Interviewer: A lone tryptophan sits in a loop beside an otherwise helical site on our target, a MarR family DNA-binding transcriptional regulator from Actinomycetes. The target sequence is: MTRWLDPDEQQVWRSFLAATQRVQEELDRQLQRDSGIPHAYYVVLAMLSEADGRTLRMSDLASKVNSSQSRLSHACARLEERGWVRRTPCSTDKRGSLATLTNEGFAVLEAAAPGHVEAVRRALFDPLTPEQIRRLGEICLAVRDS

The starting design, a 76-residue minibinder, is: SSPPERLARRAAYLSRMVRRFLRRAARGEASEGQTRFGFRLFVLYMKARGYSEEAIERFKRASPEERIRVMREALR

In silico complex, binder last:
Amino acid sequence: MTRWLDPDEQQVWRSFLAATQRVQEELDRQLQRDSGIPHAYYVVLAMLSEADGRTLRMSDLASKVNSSQSRLSHACARLEERGWVRRTPCSTDKRGSLATLTNEGFAVLEAAAPGHVEAVRRALFDPLTPEQIRRLGEICLAVRDS
Amino acid sequence: SSPPERLARRAAYLSRMVRRFLRRAARGEASEGQTRFGFRLFVLYMKARGYSEEAIERFKRASPEERIRVMREALR
């Protein structure tokens, strides 16, 4: 027997999809307009910049950016062509590789980040009260950890 | 490579990106966001070239038109 959503749950579901899609589209648009950097590439640079040694295993990076490993590998190839990322064999896992943010990639991220952070604030945080932000954080963790 | 060599490579890389921005600006094709991105690239270029903090702050306070003029002259 199908556990159908009730009318209230269906409204919540549709609102969640619409809101997340609107935010995603606005952030993609802002990055393309302002820096010409695809959002997928920006996220990779940002995650690497926060890691120790600006380096992550490809499997860990794929998880952090919610990407398949093959999609991430394609993006990293493009980022390597731009000189923003370098990949090296993992010494502790012969089947894996490490991705490292280069000095050039970090400089590009530094130049792009202030405008992107402002866009994130406008798209998501400015419309919300401090209590709503806190609740949203709890909701996202509950769903992520299920 | 040595720290001075790394800074020189960074400056050369940044100068290429700033020149691309300046060409777009000359054609009237740079949005406000692209312009701010271009200005930030040039600030990073100035740091890599060893400009003083006073010179960098003077650049940041200048009008957008004066900043573009400074960038063009520096990269002529």

How do they meet?

Designer: All the structures and binding effects here are computed rather than measured, so they may be mistaken. On binder helix 1, Y13 hydrogen-bonds to that tryptophan, W84, and rests against target E104, while M17 meets target V108. On helix 2, Q34 engages target R33 and D34, and F37, R40, L41 and L44 cover a patch around target A111.

Interviewer: What does the mutation R40Q do?

Designer: It is predicted to bind worse than the start. Binder R40 lies against target A111 and P114, whereas the glutamine variant cannot be placed reliably. The shorter side chain may lack the reach to cover that surface.

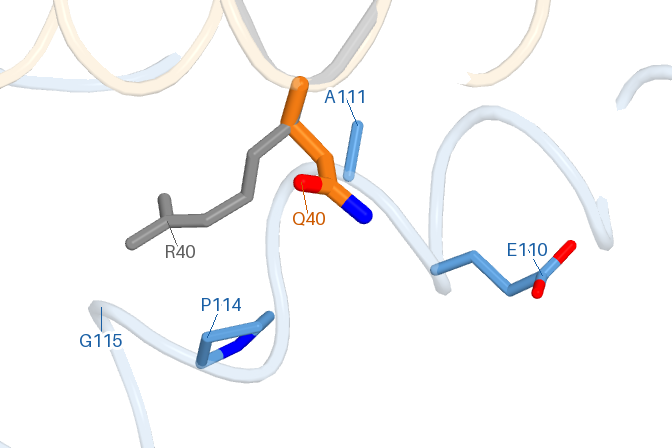
R40Q overlaid on the earlier pose, with the old side chain gray, the new one orange, and target E110, A111, P114 and G115 blue. Here and below, any dashes link polar atoms that lie close in one sampled model; the discussion ignores those that don't recur across predictions.

Interviewer: And Q34N?

Designer: This variant outperforms the start in silico and becomes the incumbent. Binder Q34 hydrogen-bonds to the backbone of target R33. Asparagine bonds to the backbone of target D34 instead and keeps the packing against it, so an amide one carbon shorter seems to fit better. Elsewhere, binder R10 gains contact with target A107.

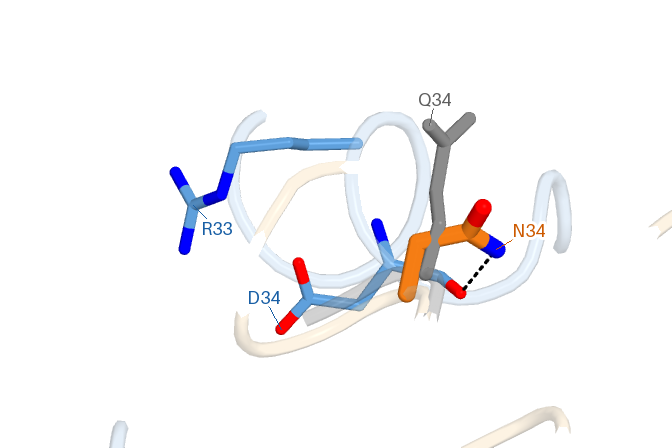
Q34N beside target R33 and D34.

Interviewer: How does S31K fare?

Designer: It is a far poorer predicted binder than the incumbent. From a binder loop, S31 touches target R33 and hydrogen-bonds to target D34. With lysine, no dependable arrangement emerges. A positive charge might look suited to the aspartate, but lysine is much longer than serine and could be repelled by the neighboring arginine.

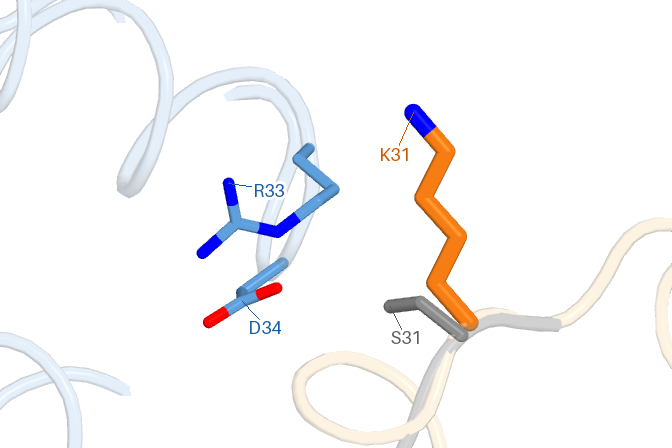
S31K superimposed on the earlier pose, near target R33 and D34.

Interviewer: What about N34S?

Designer: It is inferior by the score. Serine still touches target D34 but loses the hydrogen bond to its backbone, probably because the hydroxyl falls short of where the amide reaches. Binder R10 also loses its contact with target A107.

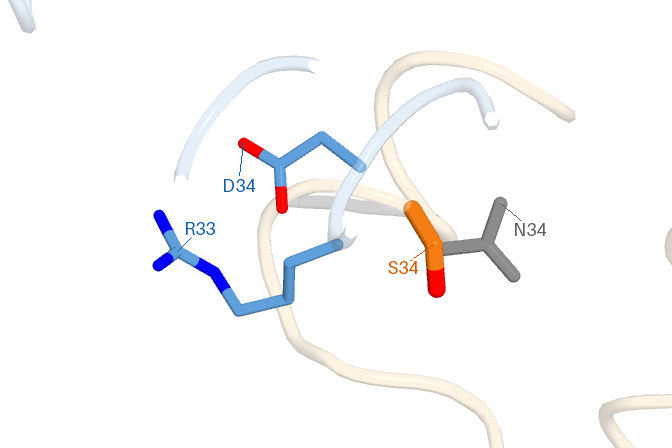
N34S with target R33 and D34.

Interviewer: And N34Y at the same position?

Designer: That underperforms heavily in silico. Where asparagine has a defined bond to the backbone of target D34, tyrosine leaves the binding mode uncertain. I infer that the ring is too bulky for this spot. The binder keeps N34.

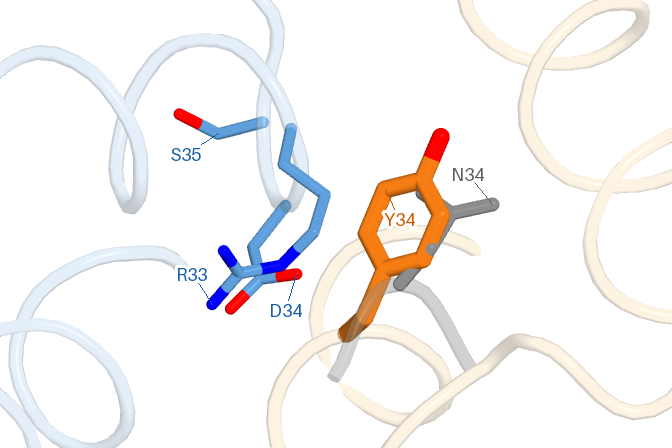
N34Y alongside target R33, D34 and S35.

Interviewer: What happens with R40D?

Designer: The variant is predicted to bind far worse. In the incumbent, R40 hydrogen-bonds to the backbone of target A111 as well as lying against A111 and P114. Aspartate yields no trustworthy complex. Being short and negative, it is unlikely to cover that patch, and it cannot donate a hydrogen bond to a backbone carbonyl.

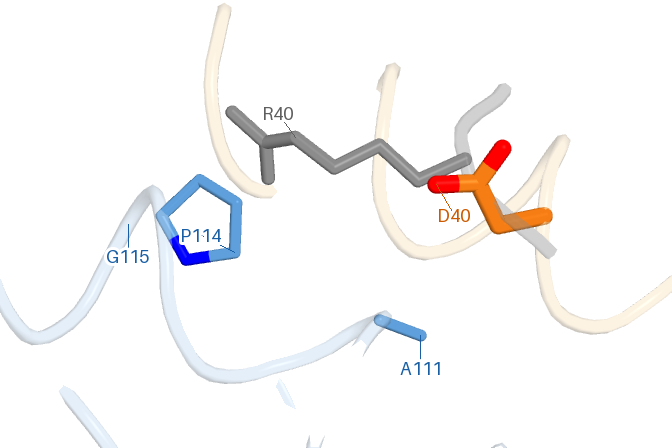
R40D near target A111, P114 and G115.

Interviewer: And R40F?

Designer: By the score, it is far inferior, and its placement is unresolved. Phenylalanine offers plenty of nonpolar surface for target A111 and P114, but has neither arginine's flexibility nor its hydrogen-bond donors. Hydrophobic bulk alone appears insufficient.

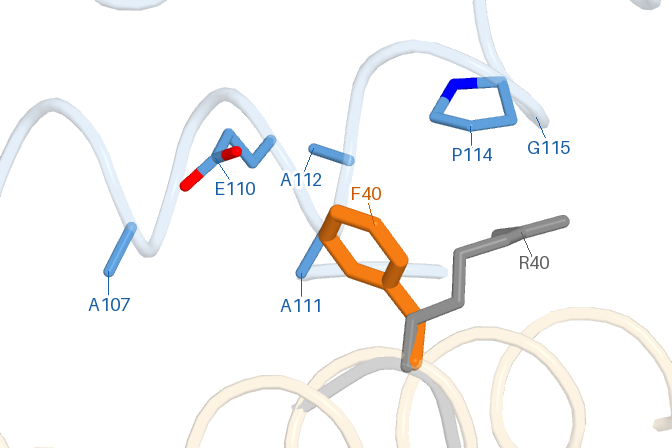
R40F laid over the earlier pose, with target residues including A111 and P114.

Interviewer: What does L44Y change?

Designer: It performs about the same in silico, so the incumbent stays. Binder L44 contacts target A107 and E110, while tyrosine contacts E104 and A107 in a shifted pose. Binder R10 leaves target A107 and moves its salt bridge from E110 to E104, and binder Y13 switches its hydrogen bond from target W84 to R82. The gains and losses seem to cancel.

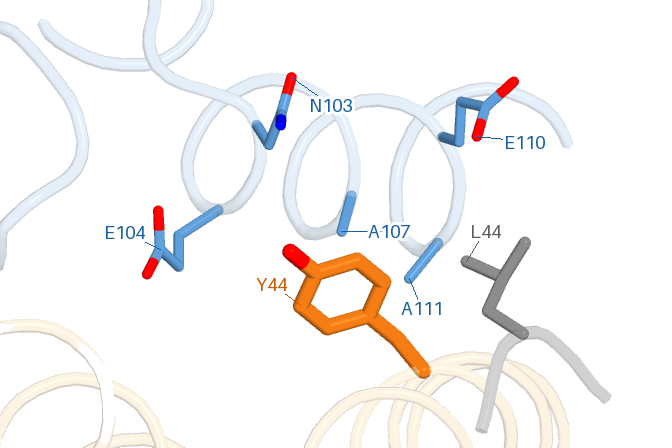
L44Y among target N103, E104, A107, E110 and A111.

Interviewer: On helix 1, how does R9M do?

Designer: It is a much poorer predicted binder. Binder R9 only grazes target E104, yet with methionine the complex is no longer well defined. Losing a positive charge near that glutamate could matter, but so faint a contact doesn't explain the size of the drop.

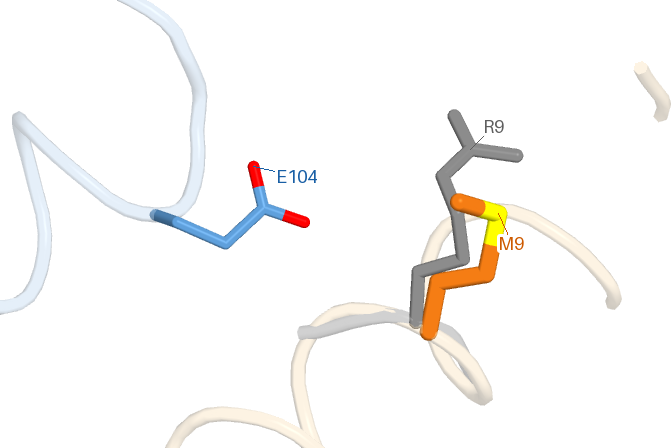
R9M overlaid on the earlier pose, beside target E104.

Interviewer: And L14V?

Designer: It underperforms the incumbent in silico. Binder L14 just brushes target A107, and valine has no consistent contact. Binder R10 gives up target A107 and its salt bridge with E110 to rest on E104, while binder M17 moves from target V108 to W84. The leucine may help position its neighbors on helix 1.

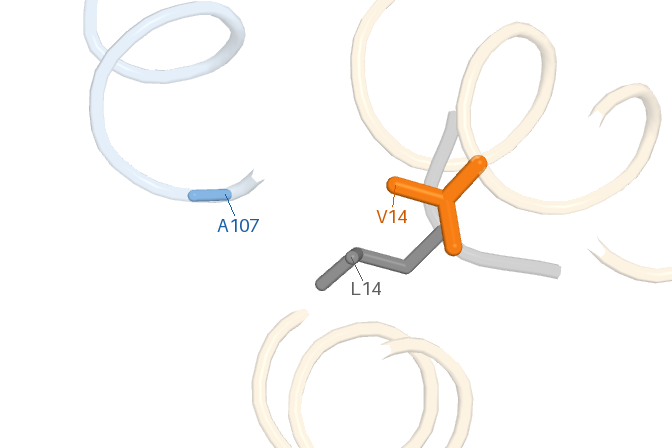
L14V with target A107.

Interviewer: What comes of Y13F?

Designer: This one is predicted to bind better and is carried forward with Q34N. In the previous incumbent, Y13 hydrogen-bonds to target W84 and lies against E104 and V108. Phenylalanine keeps the latter contacts and packs against the tryptophan, while binder R9 gains a salt bridge to target E104. The hydroxyl appears dispensable, perhaps because W84 is better served by a nonpolar ring.

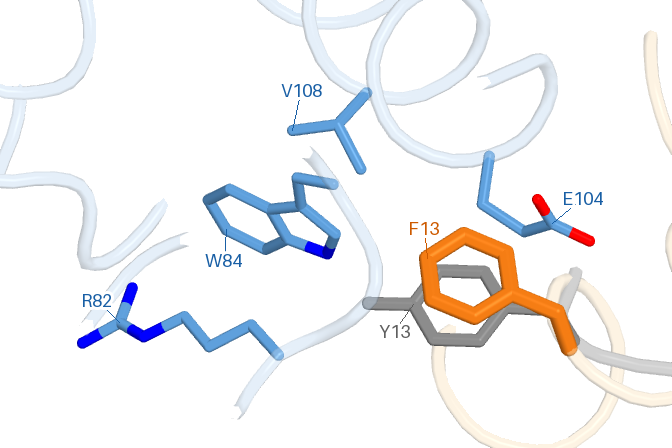
Y13F amid target R82, W84, E104 and V108.

Interviewer: How about R10L?

Designer: It is superior by the score and joins the incumbent. Binder R10, on helix 1, hydrogen-bonds to the backbone of target N103, touches A107 and forms a salt bridge with E110. Leucine simply rests against target E104. Those contacts alone don't explain the gain. Possibly the polar bonds barely repay the cost of immobilizing arginine and stripping its water, while leucine covers the glutamate's carbon stem cheaply.

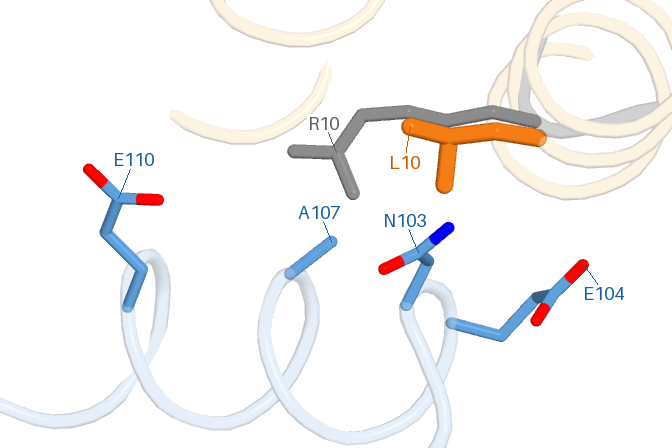
R10L with target N103, E104, A107 and E110.

Interviewer: What does M17L give?

Designer: A far poorer predicted binder. Binder M17 sits against target V108, and the leucine variant finds no convincing placement. Both residues are hydrophobic, so shape is the likely issue: unbranched methionine can bend around a valine where branched leucine may not.

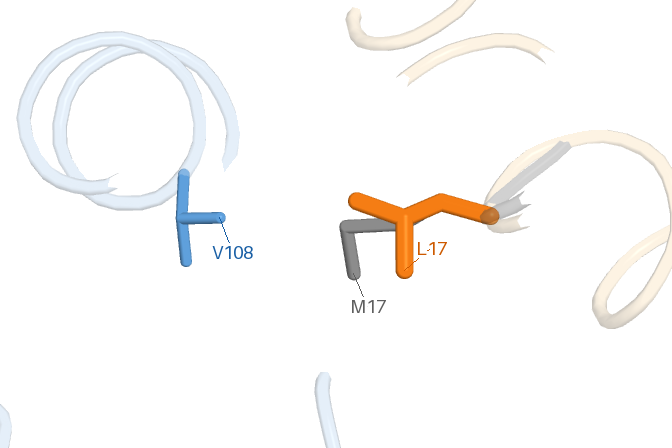
M17L superimposed on the earlier pose, next to target V108.

Interviewer: Back on helix 2, what about F37K?

Designer: It is predicted to bind much worse. The ring of binder F37 covers target S35, A111 and A112, and with lysine the docking becomes doubtful. Those small residues presumably let a flat ring come close, while offering no opposite charge to a buried lysine.

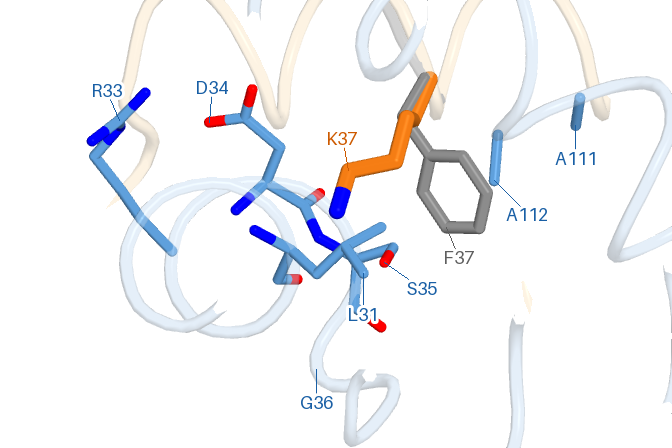
F37K laid over the earlier pose, with target residues including D34, S35, A111 and A112.

Interviewer: And F37Q?

Designer: That also underperforms by a wide margin in silico, with no reliable pose to replace the ring's contacts. Glutamine is neutral, so charge cannot be the whole story. The loss of nonpolar surface against the target's alanines would account for both variants.

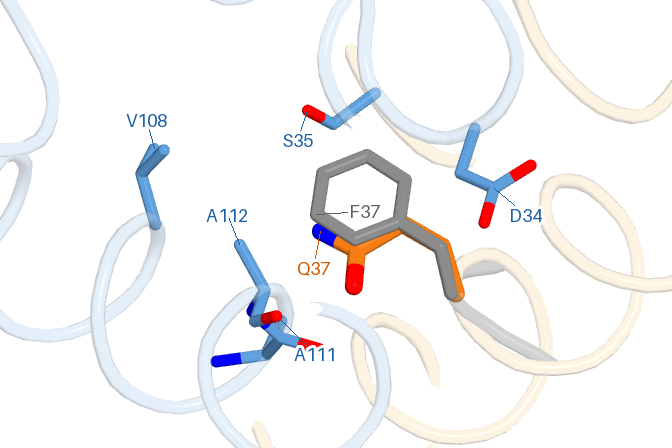
F37Q overlaid on the earlier pose, near target D34, S35, V108, A111 and A112.

Interviewer: What about F37H?

Designer: It is far inferior by the score. Histidine leaves target S35 and A112, hydrogen-bonds to the A111 backbone and touches A111 and P114. As the pose shifts, binder R6 gains a salt bridge to target E104 and binder L10 reaches target A107. However, binder F13 loses target E104, binder S31 loses target R33, and binder N34 loses its backbone bond. A polar ring apparently cannot hold the binder where phenylalanine does.

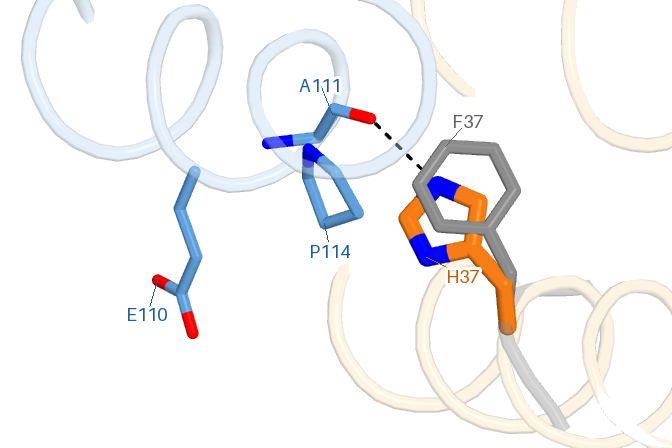
F37H with the old binder laid onto the new pose, beside target E110, A111 and P114.

Interviewer: How does R24F compare with the incumbent?

Designer: It is predicted to bind far worse. Binder R24, on helix 1, makes only glancing contact with target R33, yet the variant has no clear position on the target. The contacts don't reveal why.

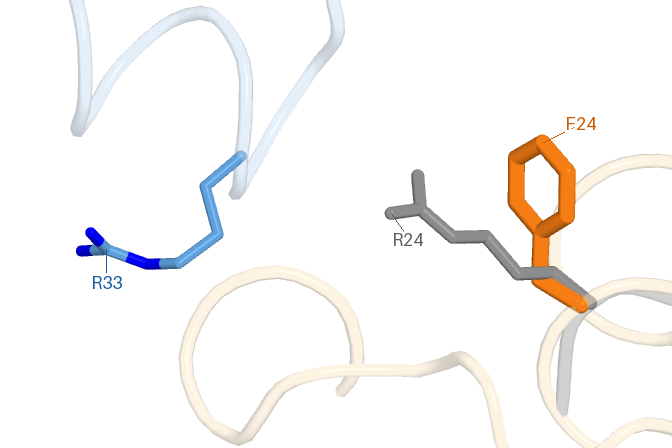
R24F superimposed on the earlier pose, near target R33.

Interviewer: And R40H?

Designer: Histidine makes a much poorer predicted binder, with an uncertain binding mode. It can donate a hydrogen bond, but probably cannot reach the backbone of target A111 while covering P114 as arginine does. That combination of length and donors is missing from glutamine, aspartate and phenylalanine too.

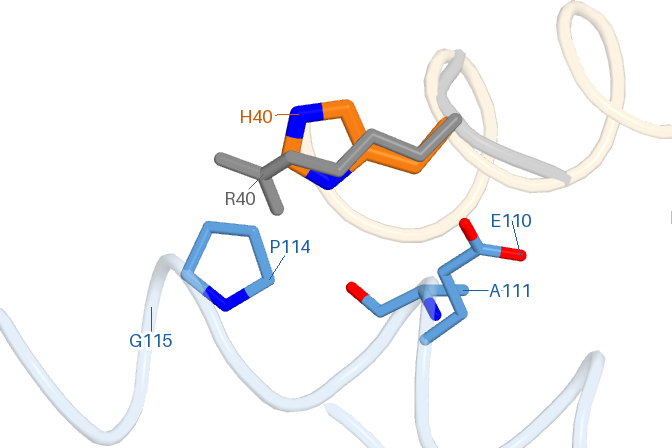
R40H with target E110, A111, P114 and G115.

Interviewer: What does L14M do?

Designer: It underperforms severely in silico. Binder L14 hardly meets target A107, so direct contact doesn't explain why the methionine variant cannot be placed with confidence. Taken with valine, the result suggests that leucine's particular shape supports the binder's own packing.

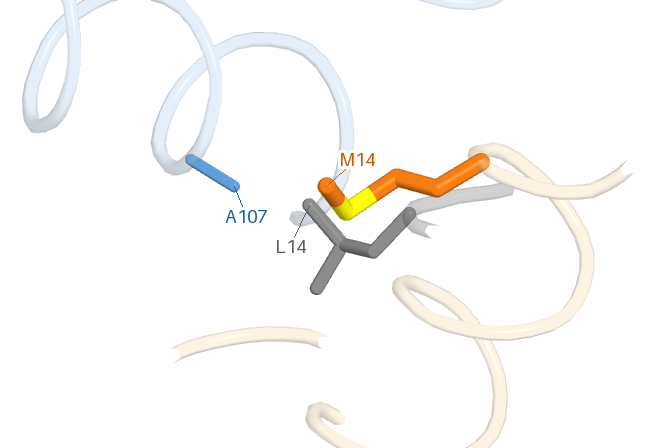
L14M laid over the earlier pose, beside target A107.

Interviewer: Which design comes out best overall?

Designer: The one carrying R10L+Y13F+Q34N, which is predicted to bind far better than the start and has a confidently modelled interface. Its sequence is: SSPPERLARLAAFLSRMVRRFLRRAARGEASEGNTRFGFRLFVLYMKARGYSEEAIERFKRASPEERIRVMREALR

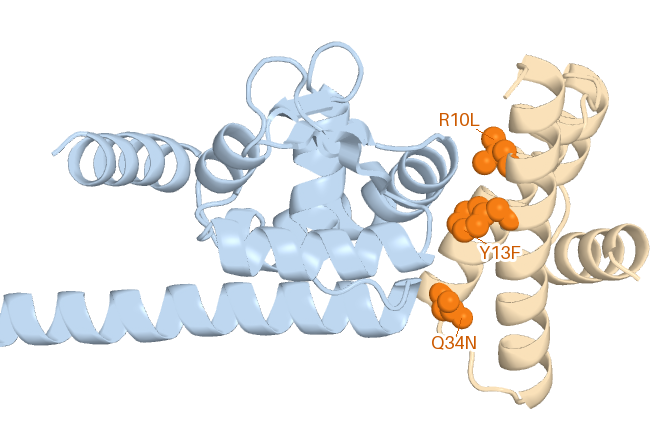
The whole final complex, with the target pale blue, the binder pale orange and the side chains of R10L+Y13F+Q34N as orange spheres.

Interviewer: So what does this target want from a binder?

Designer: The predictions favor well-shaped nonpolar side chains, flanked by precise hydrogen bonds. On binder helix 1, that means leucine at 10 against target E104, phenylalanine at 13 against target W84, E104 and V108, and flexible methionine at 17 on target V108. On helix 2, they favor a nonpolar ring at 37 over target S35, A111 and A112. Binder L41 and L44 extend that surface, with 41 untested and 44 also accepting tyrosine.

For polar contacts, they favor a small serine at 31 and a short amide at 34, both bonding to target D34, and a long arginine at 40 reaching the backbone of target A111.

They argue against polar residues at 37, bulky ones at 31 or 34, and shorter substitutes at 40. They also discourage treating a swap like M17L as harmless, or assuming that binder R9, L14 and R24 are free to change just because they scarcely touch the target.